# Substitutions in a minibinder against a four-helix bundle copper-binding protein

The target is a four-helix bundle copper-binding protein from Gemmata obscuriglobus.

Target sequence: MGQPKGTRHDAAFESCAKACNDCEQVCTSCATHCADLLAQGQKDHQKTLATCRDCATTCAAAARIVAAKGPFADLICTACADACKRCGDACDQFKDDPMMKQCADECRRCEKVCRDMPARTGAKGK

Starting binder: NALSKEQEIAFDILAEMGENPFKSTEELRAYVRKNYPDLSEAEVERVVSIVSVIMRFVRRARKARQ

Structure prediction before any mutation:
Amino acid sequence: MGQPKGTRHDAAFESCAKACNDCEQVCTSCATHCADLLAQGQKDHQKTLATCRDCATTCAAAARIVAAKGPFADLICTACADACKRCGDACDQFKDDPMMKQCADECRRCEKVCRDMPARTGAKGK
Amino acid sequence: NALSKEQEIAFDILAEMGENPFKSTEELRAYVRKNYPDLSEAEVERVVSIVSVIMRFVRRARKARQ
């Protein structure tokens, strides 16, 4: 049997890394969706495409770095939360599009998990 | 999901430098060229771009903690 629940803040690291992985996948799908809409002539999605790509890239980095549980985990997870907030805001401009709504919802969930991670790991008190 | 070559390099650079970022994009570019001499100029620029995007958010997070 694995030992993830045997350490007092491994669960917080794992929760944040999972949230970042999940958000990266959704943001990548949303970026592809934005690119498809642009190719069809719907030009309103150019900034949202860039924002989703930046968020996906930041989430991918956070997932990898947080999974390693190194000293940078706290700061990169907070940075990921900020990227998710901006991506969620951008996707909220297109609420009637189910893919944009899905991405915004995922970004809000990931933002909360990442923003809460430093308090849960006790990073400030180390 | 599988990381691209450039993403792997960028994330390794971020993990190594941690909270102590390079002073400038030019310093970062020089570091990438020195430590990854086989990269094309396009690959170097993609690595630099990935690191720079992430560091923009990291710097904001750092300032918010002060």
């Amino acid at each position: 049997m694995g030992q993830p629940k045997g350490t007092r803040h491994d669960a917080a690291f794992e929760s944040c890394a999972k949230a970042c992985n999940d958000c990266e996948q959704v943001c990548t799908s949303c970026a592809t969706h934005c690119a498809d809409l642009l190719a069809q002539g719907q030009k309103d999605h150019q900034k949202t495409l860039a924002t989703c790509r930046d968020c996906a890239t930041t989430c991918a980095a956070a997932a990898r770095i947080v999974a390693a549980k190194g000293p940078f985990a706290d700061l990169i997870c907070t940075a990921c939360a900020d990227a998710c907030k901006r991506c969620g805001d951008a996707c909220d401009q297109f609420k009637d599009d189910p893919m944009m709504k899905q991405c915004a919802d995922e970004c809000r969930r990931c933002e909360k998990v990442c923003r809460d991670m430093p308090a849960r790991t006790g990073a400030k008190g180390k | 999901n599988a990381l691209s070559k450039e993403q792997e390099i960028a994330f390794d650079i971020l993990a190594e430098m941690g909270e102590n970022p390079f002073k400038s994009t030019e310093e970062l570019r020089a570091y990438v060229r020195k430590n990854y001499p086989d990269l094309s100029e396009a690959e170097v620029e993609r690595v630099v771009s990935i690191v720079s995007v992430i560091m923009r958010f990291v710097r904001r997070a750092r300032k918010a903690r002060q």

Every structure and binding outcome here comes from computation rather than experiment.

## 1. Gly18→Thr

Binder Gly18, in helix 1, grazes target Phe72. Is Gly18→Thr harmful or helpful?

Result: Harmful, the prediction suggests, so the starting design remains the parent. No reliable pose emerges; a branched side chain may not fit here.

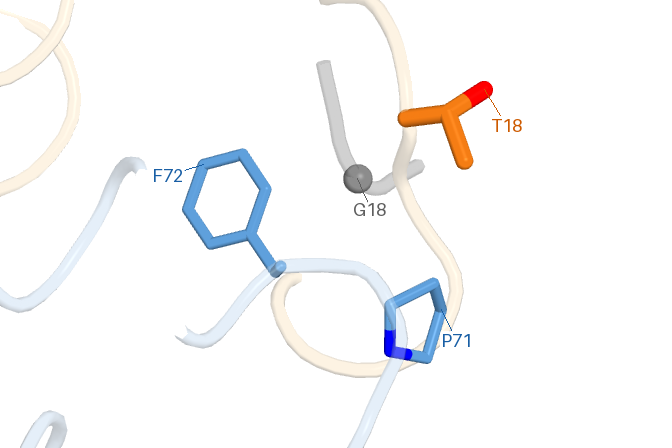
Gly18→Thr near target Pro71 and Phe72, with the old side chain gray, the new one orange and target residues blue. Throughout, dashed lines are the polar contacts of just the one model drawn; some don't hold up in repeat predictions, and the text doesn't count them.

## 2. Leu14→Ile

Binder Leu14, in helix 1, brushes target Ile65 and Phe72. Does Leu14→Ile enhance binding?

Result: Yes, predicted binding is enhanced, and this variant becomes the parent. Ile14 packs against both residues, so its earlier branch probably suits this hydrophobic patch. Binder Arg65 also gains a hydrogen bond to the target's Asp74 backbone.

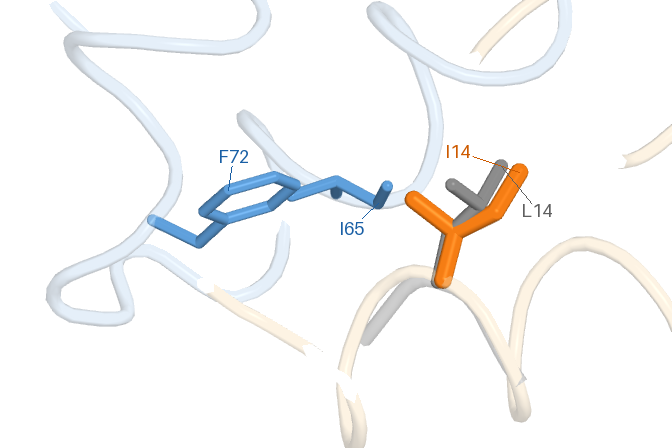
Leu14→Ile beside target Ile65 and Phe72.

## 3. Ala15→Glu + Ala64→Glu

Binder Ala15 (helix 1) rests on target Ile65, while binder Ala64 (helix 3) has no lasting contact. Weaker or stronger with both substitutions?

Result: Stronger, as modelled, and both carry forward. Glu15 still touches Ile65 and adds a salt bridge to target Arg64, whereas Glu64 sits near the like-charged target Asp82. The bridge may help, but neither substitution is tested alone.

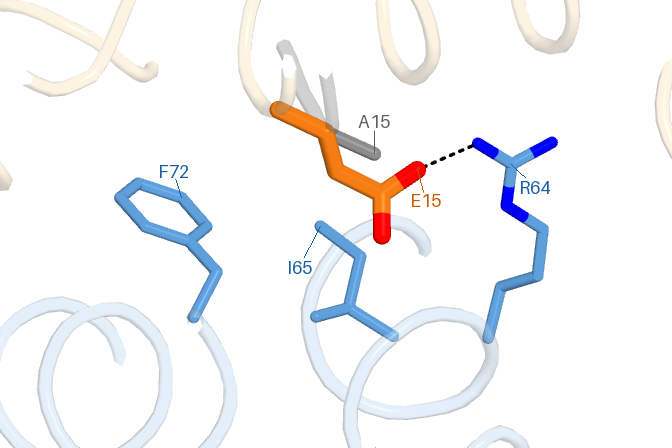
Ala15→Glu with target Arg64, Ile65 and Phe72.

## 4. Phe11→Met

Binder Phe11, in helix 1, lies against target Ala60, Ala61 and Arg64. What verdict would you give Phe11→Met?

Result: Very unfavourable; predicted binding falls sharply and the parent stays. The variant finds no convincing pose. Flexible methionine probably cannot replace a broad, rigid ring over the small alanines.

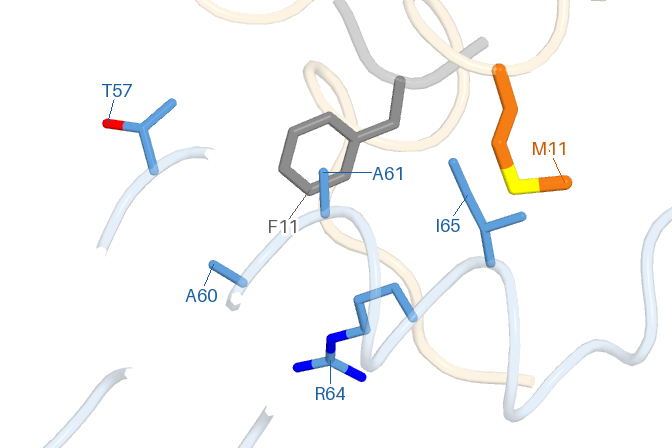
Phe11→Met among target Thr57, Ala60, Ala61, Arg64 and Ile65.

## 5. Glu64→Phe

Binder Glu64 sits near the negative charge of target Asp82. After Glu64→Phe, does the binder hold on more or less avidly?

Result: Much less avidly, by prediction, so Glu64 stays. Phe64 only skims Asp82, and binder Arg65 loses its packing on target Leu75. Removing the like charge is not enough, perhaps because this polar edge offers a ring little to bury against.

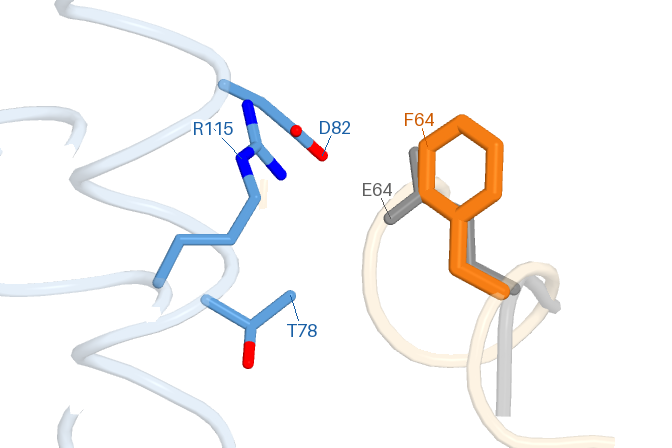
Glu64→Phe near target Thr78, Asp82 and Arg115.

## 6. Ile54→Val

Binder Ile54, in helix 3, packs against target Thr57 and Ala61. Does Ile54→Val do anything to binding?

Result: Yes, it strengthens predicted binding and joins the parent. Val54 keeps these partners, although binder Arg56 loses its salt bridge to target Asp54. The slightly smaller branched side chain may seat more comfortably.

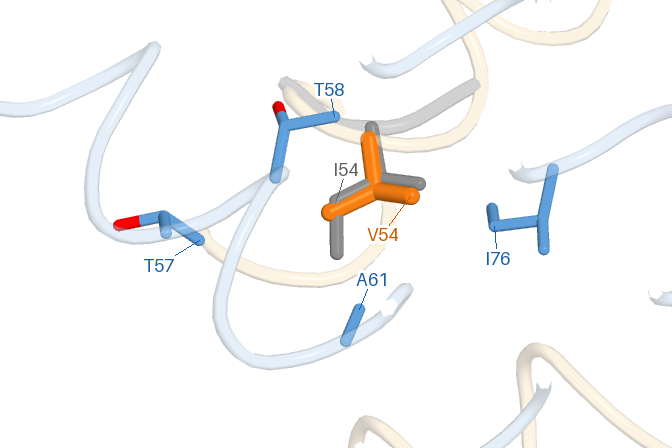
Ile54→Val with target Thr57, Thr58, Ala61 and Ile76.

## 7. Met17→His

Binder Met17, in helix 1, makes no persistent target contact. Is Met17→His harmful or helpful?

Result: Helpful, according to the prediction, and it is retained. His17 makes no persistent contact either, so any benefit is presumably indirect. Elsewhere, binder Val53 meets target Thr57, binder Arg62 meets target Leu75, and binder Arg56 regains its bridge to target Asp54.

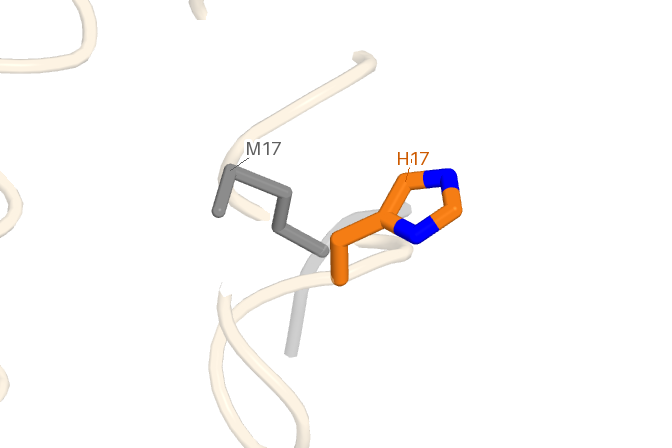
Met17→His, with no target residue close enough to draw.

## 8. Val58→Phe

Binder Val58, in helix 3, nestles against target Phe72 and Leu75. Is binding enhanced by the Val58→Phe variant?

Result: No, predicted binding is greatly diminished, and Val58 stays. The ring additionally reaches target Ile76, but binder Ile14 loses target Ile65 and Phe72. Extra bulk seems to displace neighbouring packing.

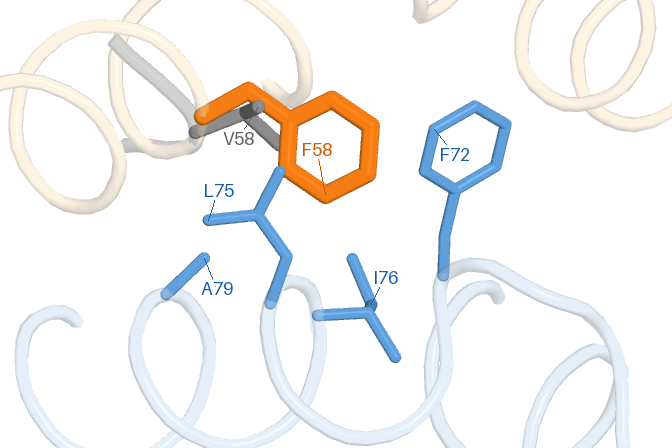
Val58→Phe among target Phe72, Leu75, Ile76 and Ala79.

## 9. Ala61→Ile

Binder Ala61, in helix 3, sits against target Thr78 and Ala79. Weaker or stronger with Ala61→Ile?

Result: Weaker, as computed, so the parent stands. Ile61 touches the same residues, while binder Arg65 trades its packing on target Leu75 for polar contacts with target Asp74 and Thr78. The helices may approach too closely here for isoleucine.

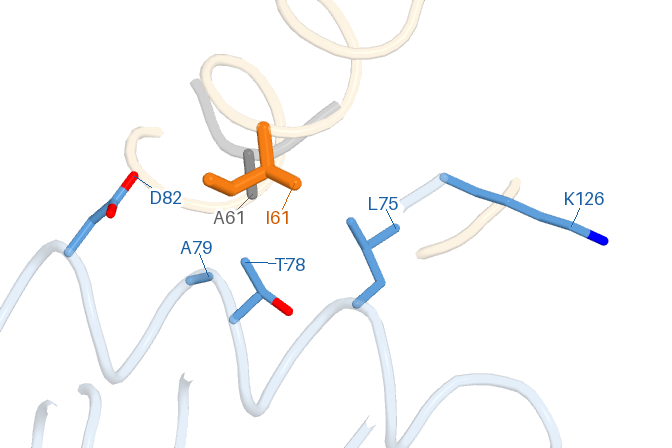
Ala61→Ile with target Leu75, Thr78, Ala79, Asp82 and Lys126.

## 10. Phe11→Leu

The ring of binder Phe11 covers target Ala60, Ala61 and Arg64. What is your verdict on Phe11→Leu?

Result: Strongly unfavourable; modelled binding drops and Phe11 stays. Leu11 reaches the same partners, but contacts made by binder Ile14, Val53 and Arg56 are lost. As with methionine, hydrophobicity alone seems insufficient without the flat ring.

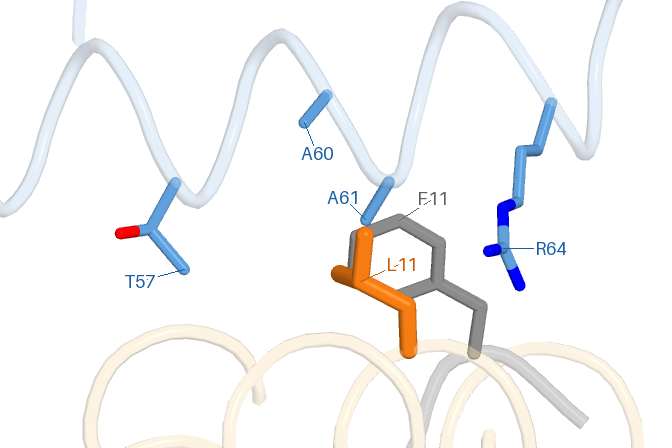
Phe11→Leu beside target Thr57, Ala60, Ala61 and Arg64.

## 11. Val58→Trp

Binder Val58 touches target Phe72 and Leu75. After Val58→Trp, is the target bound more or less avidly?

Result: Far less avidly, the prediction indicates, and the parent is kept. No dependable pose appears. Tryptophan, like phenylalanine, probably overfills the space.

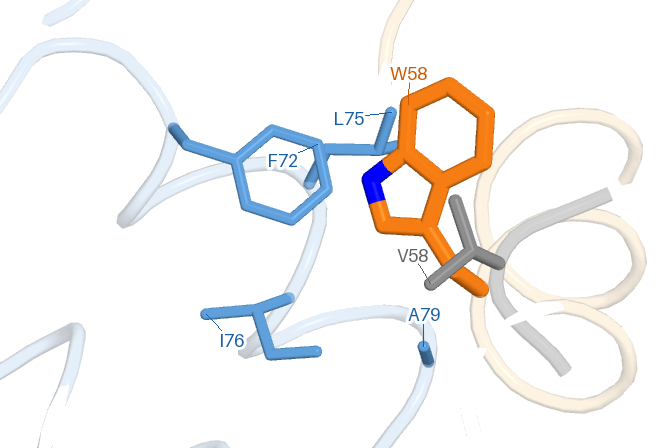
Val58→Trp laid onto the parent's pose, with target Phe72, Leu75, Ile76 and Ala79.

## 12. Val53→Glu + Ala61→Leu

In helix 3, binder Val53 contacts target Asp54 and Thr57, and binder Ala61 contacts target Thr78 and Ala79. Does this pair of substitutions affect binding at all?

Result: Yes, it greatly weakens predicted binding, and neither is kept. The pose becomes uncertain. Glu53 could repel target Asp54 and Leu61 could crowd the interface, but their effects cannot be separated.

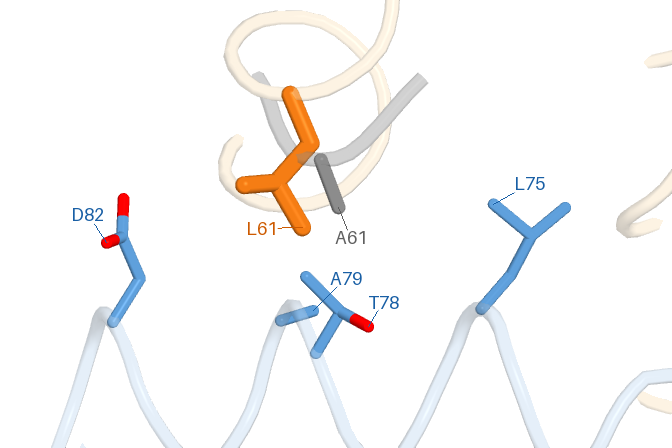
Ala61→Leu near target Leu75, Thr78, Ala79 and Asp82.

## 13. Val54→Ala

Binder Val54 fits against target Thr57, Thr58 and Ala61. Is Val54→Ala harmful or helpful?

Result: Very harmful, by prediction, so Val54 stays. No credible pose remains. Alanine likely leaves a gap where valine fits and isoleucine is a little large.

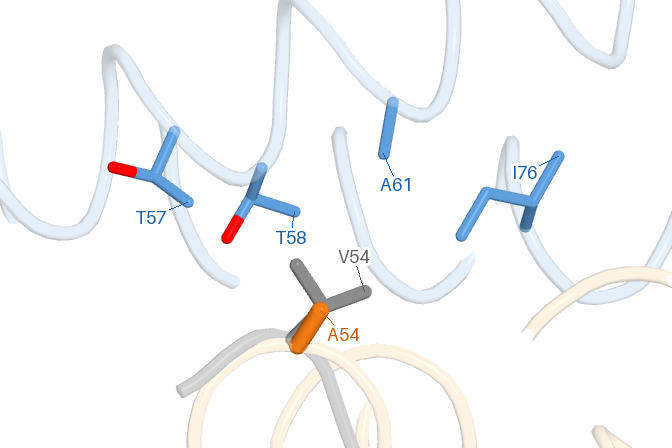
Val54→Ala laid onto the parent's pose, with target Thr57, Thr58, Ala61 and Ile76.

## 14. Arg62→Leu + Glu64→Arg

In helix 3, binder Arg62 leans on target Leu75, and binder Glu64 lies near target Asp82. Do these substitutions enhance binding?

Result: No, predicted binding is essentially unaltered, and the parent stays. Leu62 keeps the Leu75 contact. The binder's new Arg64 forms a salt bridge with Asp82 but approaches target Arg115, so attraction and repulsion may cancel.

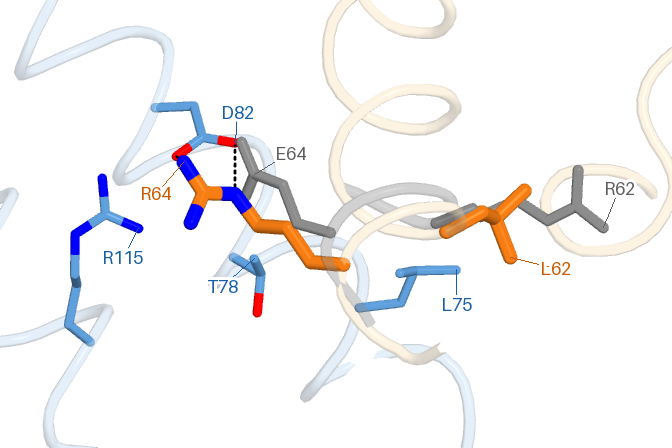
Arg62→Leu + Glu64→Arg with target Leu75, Thr78, Asp82 and Arg115.

## 15. Val58→Trp + Ala61→Ser

Binder Val58 meets target Phe72 and Leu75, while binder Ala61 meets target Thr78 and Ala79. Weaker or stronger with both replaced?

Result: Much weaker, as modelled, and neither carries forward. No trustworthy pose is found. Trp58 alone behaves similarly, so serine offers no rescue and its own effect is unknown.

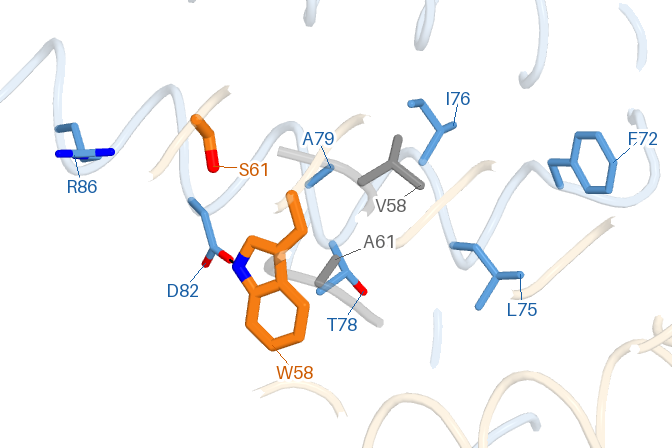
Val58→Trp + Ala61→Ser among target Phe72, Leu75, Ile76, Thr78, Ala79, Asp82 and Arg86.

## 16. Glu15→Ala + Glu64→Ala

In the parent, binder Glu15 packs against target Ile65, and binder Glu64 neighbours target Asp82. What verdict would you give this pair?

Result: Unfavourable; predicted binding goes down, so both glutamates stay. Ala15 still touches Ile65, Ala64 has no lasting contact, and binder Val53 loses target Thr57. This agrees with variant 3, though Glu15's bridge to target Arg64 comes and goes between models and is an uncertain explanation.

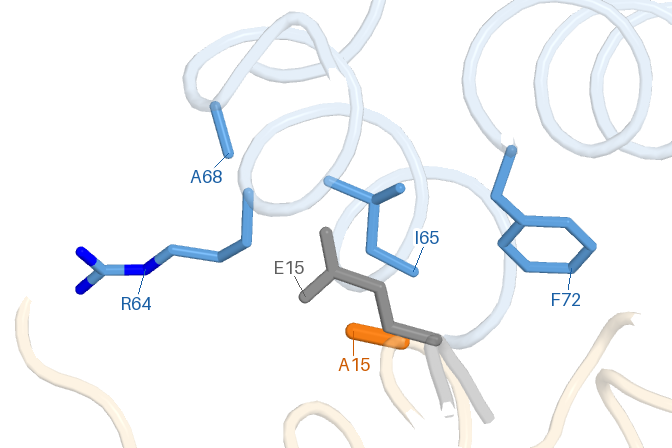
Glu15→Ala near target Arg64, Ile65, Ala68 and Phe72.

## 17. Glu8→Leu

Binder Glu8, in helix 1, only just reaches target Arg64. After Glu8→Leu, does the binder hold on more or less avidly?

Result: Apparently neither; predicted binding looks unchanged and the parent stays. Leu8 also merely brushes Arg64, so the position is probably too peripheral to matter much.

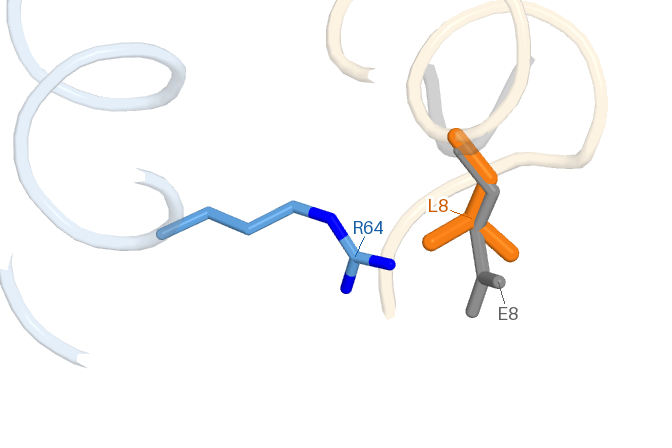
Glu8→Leu beside target Arg64.

## The resulting design

The best design is variant 7, carrying Leu14→Ile + Ala15→Glu + Met17→His + Ile54→Val + Ala64→Glu. It has a confidently modelled interface and far better predicted binding than the start.

Final binder: NALSKEQEIAFDIIEEHGENPFKSTEELRAYVRKNYPDLSEAEVERVVSIVSVVMRFVRRARKERQ

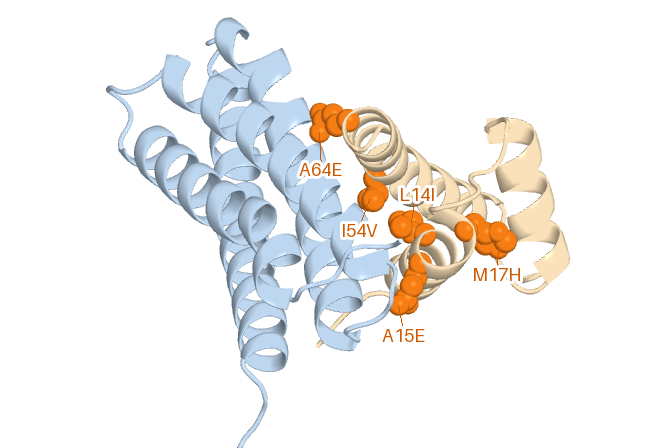
The whole final complex, with the target pale blue, the binder pale orange and side chains that differ from the start as orange spheres.

## What this target wants

The predictions favor closely fitted hydrophobic side chains on binder helices 1 and 3. Binder position 11 wants an aromatic ring over target Ala60, Ala61 and Arg64, and position 14 prefers isoleucine to leucine against target Ile65 and Phe72. Valine suits binder position 54, against target Thr57, Thr58 and Ala61, and position 58, against target Phe72 and Leu75. Binder position 61 does best with small alanine, facing target Thr78 and Ala79.

Binder Phe57, which covers target Ala79, Asp82, Ala83 and Arg86, is never varied. Nor are binder Asp12 and Arg56, which form salt bridges to target Arg64 and Asp54 respectively. Glutamates at binder positions 15 and 64 are favored as a pair, and histidine at 17 seems to help indirectly.

On the binder, the predictions argue against aromatic rings at 58 or 64, extra bulk at 61, threonine at 18, alanine at 54, and methionine or leucine at 11. Fit appears to matter more than added contacts.